# Substitutions in a minibinder against a DUF2089 family protein

The target was a DUF2089 family protein from Periweissella beninensis.

Target sequence: MKLSKNQSKKFNLGEYAMEWFLKLDEQSQNFLKDFIMSSGSLKKLAQDYGVSYPTIRLWVNQLMHKIEAANQENSEFEGAILKMVAQGDLSISNAQEIMKKYQQN

Starting binder sequence: MSYEEFSKEFYKDLEELVDKYKKKSNKVLKKAEGKTLSNKEAVEIYEQLAQLASDFVHGLLPIIAKWSSMEE

Structure prediction before any mutation:
């Protein structure tokens, strides 16, 4: 609840800033939520999911890699769009729409 | 360490990260509040917010690694 407390929803521009989460597939989003709700306890996660501890550790490692990749992709895309705005090739309002539609995919 | 103590310390780390991001992002957003921004100003605001999001991820990943490695 603490990380999921409406914070990202209350920051309109902050919603764009947390887009790495939205780029994760649904399963990864749910696993991150479950990790947080389990207070980071792999023992609890293994019990809740009915899997072995090595399996949960693998899933956590995979999750971390997916988060980093999603963050990197967003930064590269946003940088390219903002460069076009700075050059005058794209309006800021069109850039906002493009970045929003990109993140919704 | 008991599960309750583990949970309390985990959430303390996480809350500190979230509060830091929230304070910084609010300061950036207030710069744009109620204003018509030039292209340059708008790009600067977006770049600052993008940097804060990246900073958040780079703070979150070590927390995940720390607490996933401490248990058993």
């Amino acid at each position: 609840m603490k990380l999921s407390k409406n914070q990202s929803k209350k920051f309109n521009l902050g919603e764009y800033a947390m887009e790495w989460f939205l780029k994760l597939d649904e399963q990864s989003q749910n696993f991150l939520k479950d990790f947080i709700m389990s207070s980071g306890s792999l023992k609890k996660l293994a019990q809740d999911y009915g899997v072995s501890y090595p399996t949960i550790r693998l899933w956590v490692n995979q999750l971390m890699h997916k988060i980093e990749a999603a963050n990197q992709e967003n930064s590269e895309f946003e940088g390219a769009i903002l460069k076009m705005v700075a050059q005058g090739d794209l309006s800021i309002s069109n850039a906002q729409e493009i970045m929003k539609k990109y993140q919704q995919n | 360490m008991s599960y309750e103590e583990f949970s309390k310390e985990f959430y303390k780390d996480l809350e500190e990260l979230v509060d830091k991001y929230k304070k910084k992002s609010n300061k950036v957003l207030k710069k744009a509040e109620g204003k018509t921004l030039s292209n340059k100003e708008a790009v600067e605001i977006y770049e600052q917010l993008a940097q804060l999001a990246s900073d958040f991820v780079h703070g979150l990943l070590p927390i995940i690694a720390k607490w996933s490695s401490m248990e058993e």

All structures and binding effects described here were inferred by computation, not observed in experiments.

## Along the binder's second helix

The first trial put arginine in place of Glu15 and tryptophan in place of Tyr46. Glu15 had no lasting target contact, while Tyr46 lay against the target's Leu13, Leu82 and Met99. The variant was predicted to bind about equally well, so the starting design remained the current lead. Arg15 also found no steady partner. Trp46 hydrogen-bonded to target Glu78 and touched Leu82, Ile92, Ala95, Gln96 and Met99, while contacts elsewhere came and went. This patch apparently had room for a larger ring.

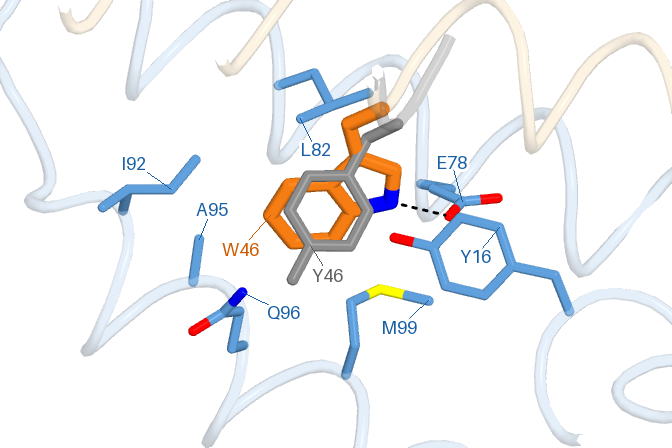
Tryptophan in place of Tyr46 near target Glu78, Leu82 and Met99, with the old side chain gray, the new one orange and target residues blue. Throughout, dashed lines are the polar contacts of just the one model drawn; some don't hold up in repeat predictions, and the text doesn't count them.

The second trial put glutamine in place of Ser54, which hydrogen-bonded to target Asn71, and leucine in place of Phe56, which rested on target Met18 and Trp20. Versus the current lead, the variant was predicted to be much the weaker binder. It could not be placed reliably on the target, and the effects of the two substitutions could not be separated.

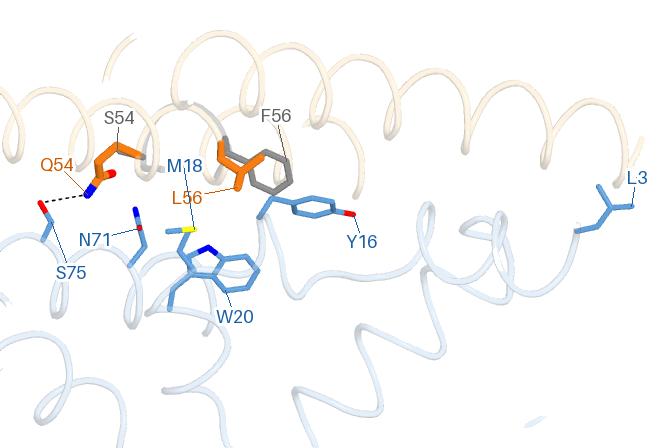
Glutamine in place of Ser54 and leucine in place of Phe56, near target Met18, Trp20 and Asn71.

Next came leucine in place of Ile64 and alanine in place of Ser68. Ile64 touched the target's Phe35 and Met64; Ser68 touched its Phe35 and Leu42 and made a backbone hydrogen bond to its Arg57. Once both were introduced, the design became a far weaker binder in the prediction. No trustworthy arrangement emerged. Altered branching or the missing hydroxyl might have spoiled the fit around target Phe35.

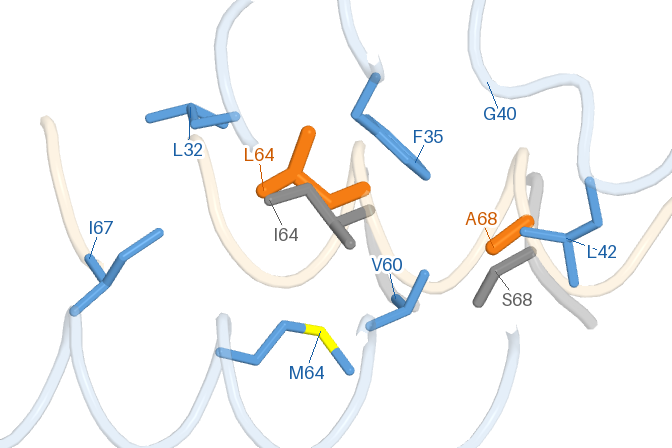
Leucine in place of Ile64 and alanine in place of Ser68, near target Phe35, Leu42 and Met64.

The fourth trial put leucine in place of Tyr46, the ring beside target Leu13, Leu82 and Met99. The modelled interaction lost a great deal of strength against the current lead. Leu46 reached target Leu82 and Ile92 but neither Leu13 nor Met99, and binder Val43 lost its contact with Leu82. Hydrophobic character alone seemed insufficient without the breadth of a ring.

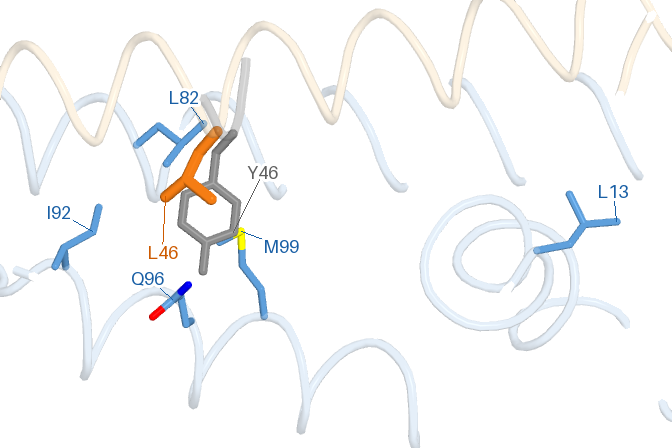
Leucine in place of Tyr46, near target Leu13, Leu82, Ile92 and Met99.

The fifth trial put tryptophan in place of Phe56, which contacted target Met18 and Trp20. After this substitution, the predicted affinity was far lower. The complex was too uncertain for its contacts to be read, though the larger indole ring may have been hard to accommodate.

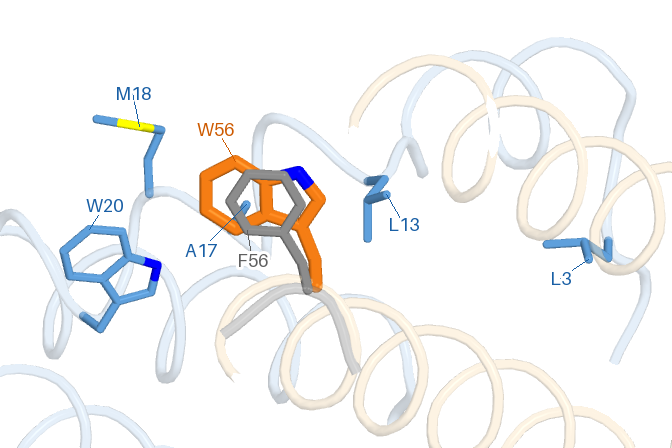
Tryptophan in place of Phe56, near target Ala17, Met18 and Trp20.

The sixth trial put methionine in place of Tyr46, again at the patch of target Leu13, Leu82 and Met99. With methionine there, the target was predicted to be engaged less well than by the current lead. Met46 kept only target Leu82. Taken with leucine and tryptophan, this suggested that a broad aromatic side chain spanned the patch better than an aliphatic one.

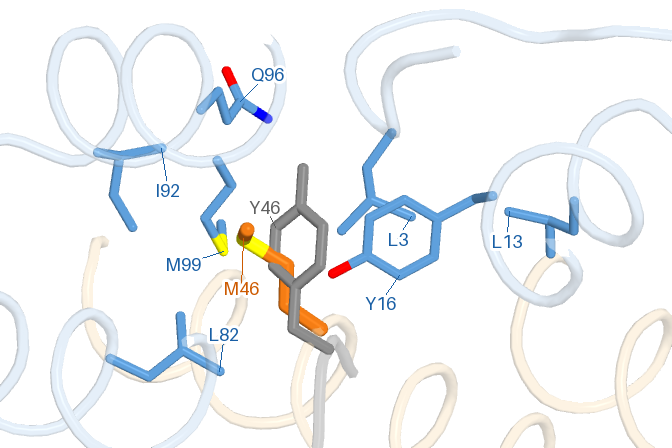
Methionine in place of Tyr46, near target Leu13, Leu82 and Met99.

The seventh trial put tyrosine in place of Ser68, which sat against target Phe35 and Leu42. The variant was predicted to bind far worse. No dependable binding geometry was found, perhaps because a site that suited serine had no space for a phenol ring.

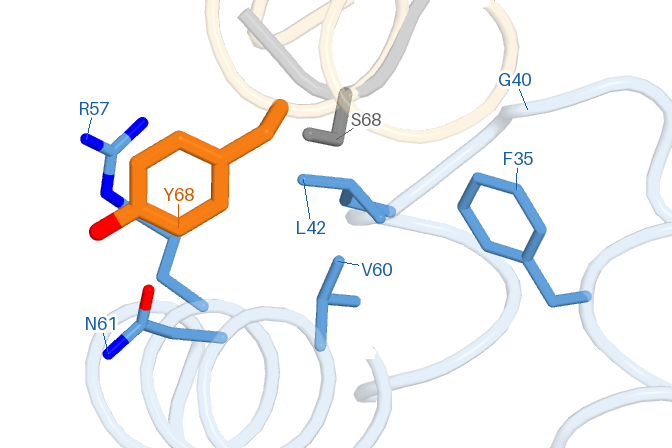
Tyrosine in place of Ser68, near target Phe35, Leu42 and Arg57.

## Side chains on both helices

The eighth trial combined tryptophan in place of Leu29, which touched target Leu13 from the first helix, with leucine in place of Val57, which touched target Trp20, Ile67 and Asn71 from the second. Versus the current lead, this was computed to be a much weaker binder. Its position on the target was unresolved. Both substitutions added bulk at existing contacts, and either could have caused crowding.

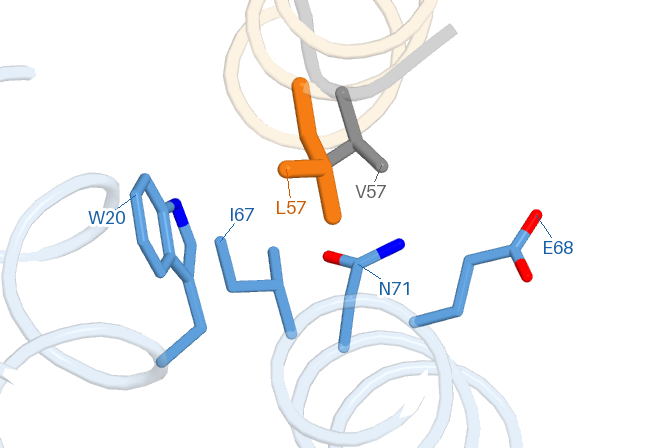
Leucine in place of Val57, near target Trp20, Ile67 and Asn71.

The ninth trial put isoleucine in place of Val43, which nestled against target Leu82, Val85 and Ala86. Once isoleucine was introduced, the design became a far weaker predicted binder. There was no reliable complex to inspect. Isoleucine adds just one carbon, so the packing against this target helix may already have been tight.

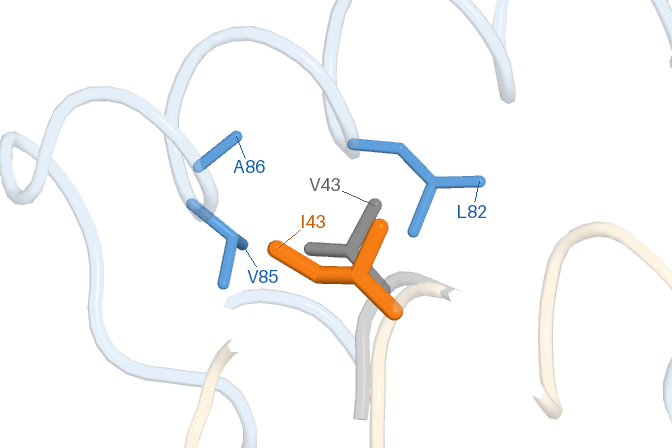
Isoleucine in place of Val43, near target Leu82, Val85 and Ala86.

The tenth trial put methionine in place of Tyr11 and lysine in place of Glu72. Tyr11 lay against target Ile36 and Ser39 and hydrogen-bonded to the Ile36 backbone; Glu72, at the binder's tail, only grazed target Tyr53. The computed interaction lost strength against the current lead. Met11 made only faint contact with Ile36 and Ser39, and Lys72 still grazed Tyr53. Losing the tyrosine's ring and hydroxyl was a plausible cause, although the charge reversal could have contributed.

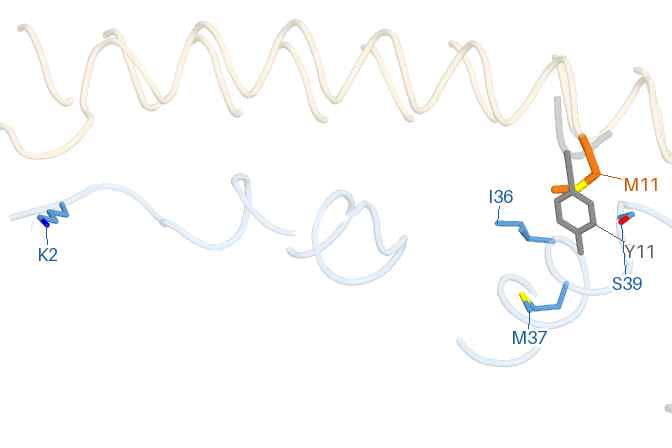
Methionine in place of Tyr11, near target Ile36 and Ser39.

## Polar contacts around target Glu78, Ser38 and Asn71

The eleventh trial put arginine in place of Ala50, a second-helix residue that scarcely reached target Glu78. After this substitution, the predicted affinity was higher, and the variant became the current lead. Arg50 formed a salt bridge with Glu78 and a hydrogen bond to the backbone of target Asn71, while binder Asn39 gained one to the backbone of target Val85. The long, positive side chain apparently gained enough to outweigh the like charge of target Lys23 nearby.

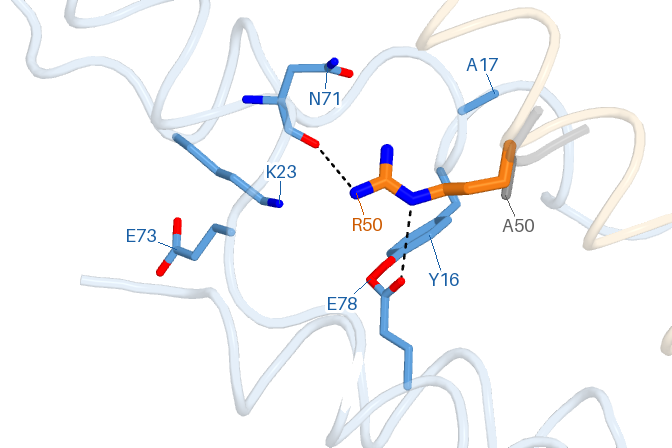
Arginine in place of Ala50, near target Lys23, Asn71 and Glu78.

With Arg50 carried forward, the twelfth trial put asparagine in place of Tyr3, which hydrogen-bonded to the backbone of target Ser38. With asparagine there, the target was engaged worse in the model than by the current lead. Asn3 had no persistent partner, and binder Leu14 lost contact with target Ile36. Asparagine can form hydrogen bonds, but it was probably too short to make this one.

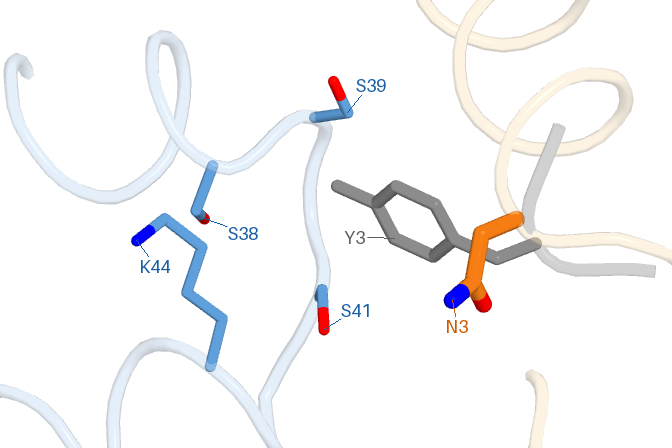
Asparagine in place of Tyr3, near target Ser38, Ser39 and Lys44.

The thirteenth trial put lysine in place of Arg50, the partner of target Glu78 and Asn71, and valine in place of Ile64, the neighbor of target Phe35 and Met64. The variant was expected to bind far worse. Its placement was uncertain. Lysine kept the charge but lacked arginine's reach and forked hydrogen-bonding group, while valine offered less hydrophobic surface; either might have mattered.

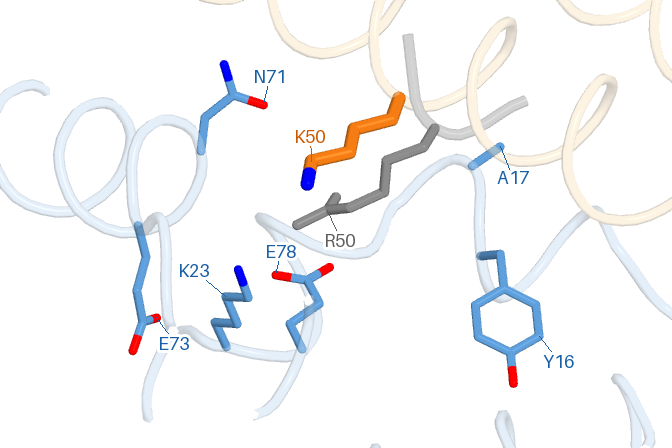
Lysine in place of Arg50, near target Lys23, Asn71 and Glu78.

The fourteenth trial put asparagine in place of Ser54, which hydrogen-bonded to target Asn71, and threonine in place of Ser69, which brushed target Arg57. Versus the current lead, the variant was predicted to be the stronger binder, and both substitutions were kept. Asn54 retained the hydrogen bond, and Thr69 still only brushed Arg57. The binder shifted, however: its Glu72 gained a salt bridge with Arg57 and its Phe6 met target Ser39, while some contacts elsewhere lapsed, including the Asn39 hydrogen bond. The gain may have come from this repositioning, but neither substitution could be credited alone.

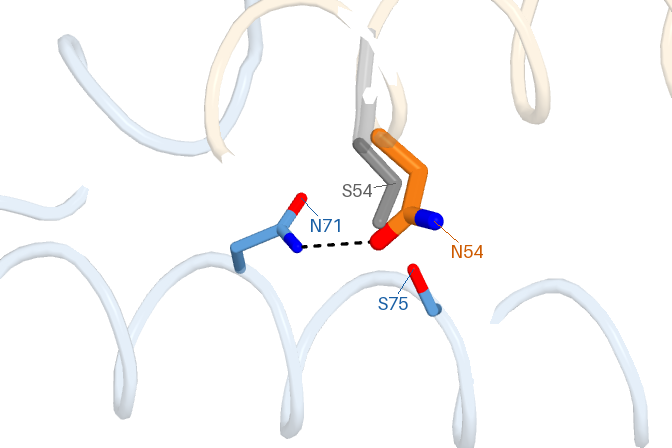
Asparagine in place of Ser54, near target Asn71 and Ser75.

## The surface around target Phe35 and Met64

The fifteenth trial put phenylalanine in place of Ser68, still beside target Phe35 and Leu42. Once the ring was introduced, the design became a much weaker binder by computation. No convincing complex resulted. As with tyrosine, a shortage of room was the likely reason.

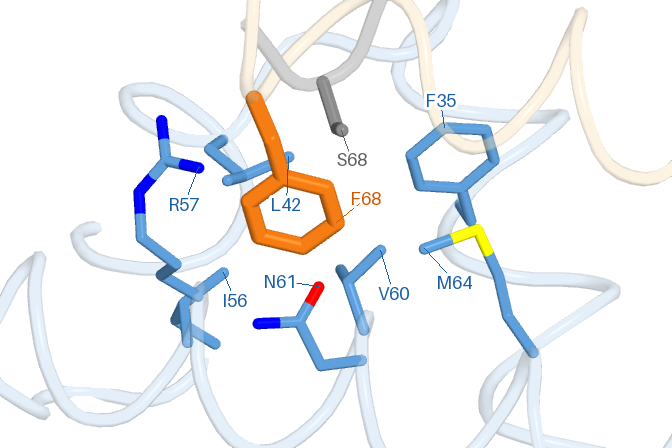
Phenylalanine in place of Ser68, overlaid on the earlier design's pose near target Phe35, Leu42 and Arg57.

The sixteenth trial put methionine in place of Ala42, which touched target Ile92, and tryptophan in place of Leu61, which lay along target Met64, Ile67 and Glu68. The predicted interaction lost much of its strength against the current lead. Contacts could not be assigned with confidence; either enlargement might have pushed the surfaces apart.

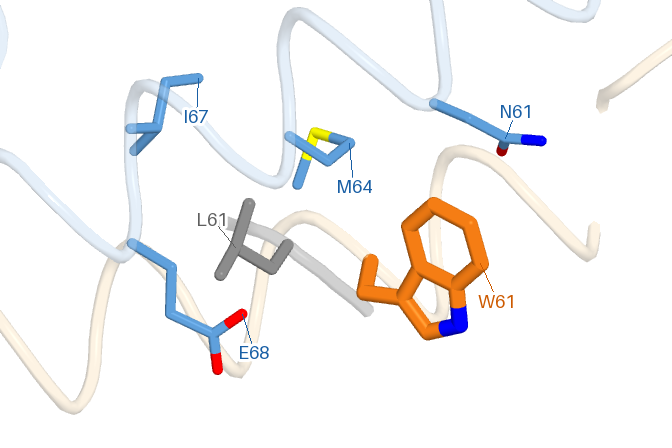
Tryptophan in place of Leu61, near target Met64, Ile67 and Glu68.

The seventeenth trial put lysine in place of Ala65, which made only glancing contact with target Met64. After this substitution, the computed affinity was higher, and the variant became the current lead. Lys65 settled against Met64, probably using the hydrocarbon stretch of its side chain. Farther away, binder Ser25 met target Leu13, binder Tyr46 met target Phe11, and the backbones of binder Leu37 and target Met1 formed a hydrogen bond, so the benefit may not have been purely local.

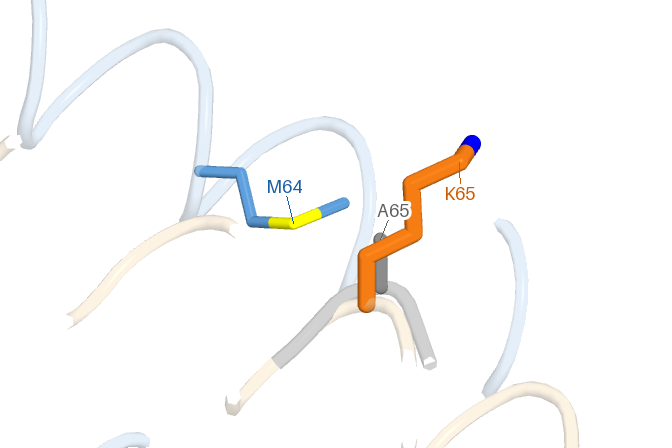
Lysine in place of Ala65, beside target Met64.

The eighteenth trial put threonine in place of Trp67, which only skimmed target Gly40. With threonine there, the target was predicted to be engaged far worse than by the current lead. Thr67 rested on target Phe35 and Gly40, and other contacts were both gained and lost, which did not explain so large a drop. The tryptophan may have supported the binder's own fold.

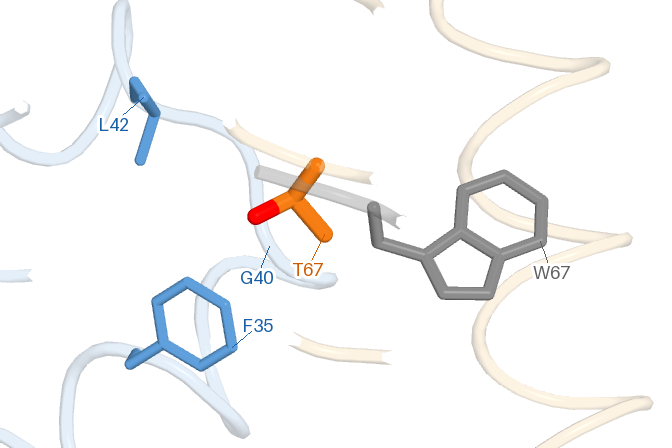
Threonine in place of Trp67, near target Phe35, Gly40 and Leu42.

## The whole interface

The best design carried Arg50, Asn54, Lys65 and Thr69. Its interface was modelled confidently, and it was predicted to bind far better than the starting design.

Final binder sequence: MSYEEFSKEFYKDLEELVDKYKKKSNKVLKKAEGKTLSNKEAVEIYEQLRQLANDFVHGLLPIIKKWSTMEE

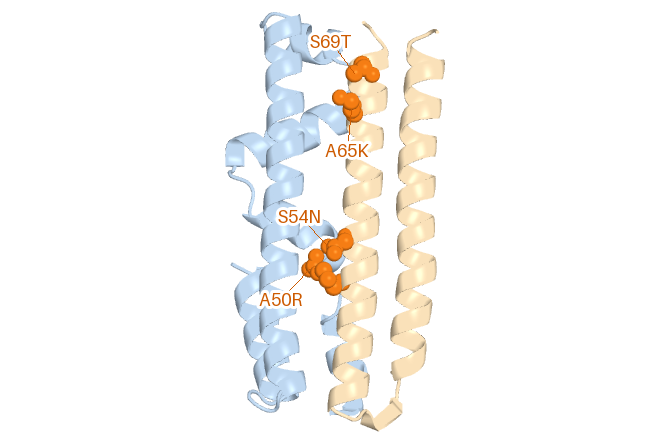
The final complex, with the target pale blue, the binder pale orange and side chains that differ from the start shown as orange spheres.

The predictions favored a closely fitted hydrophobic face on the binder's second helix. Position 46 did best with a large aromatic ring against target Leu82, Ile92 and Met99. Val43, Phe56, Val57, Leu61 and Ile64 were best left alone, although only the first two were tested singly. On the first helix, Phe6 and Phe10 covered the target's loop around Ser39 and Gly40, while tyrosines at positions 3 and 11 reached the target backbone.

The predictions also favored long side chains where alanine had barely reached the target: arginine at 50 toward target Glu78, and lysine at 65 against target Met64. Asparagine at 54, bonded to target Asn71, was favored together with threonine at 69. The predictions argued against rings at position 68, extra bulk at 43 or 56, leucine or methionine at 46, and trading Trp67 for threonine merely because it made little contact with the target.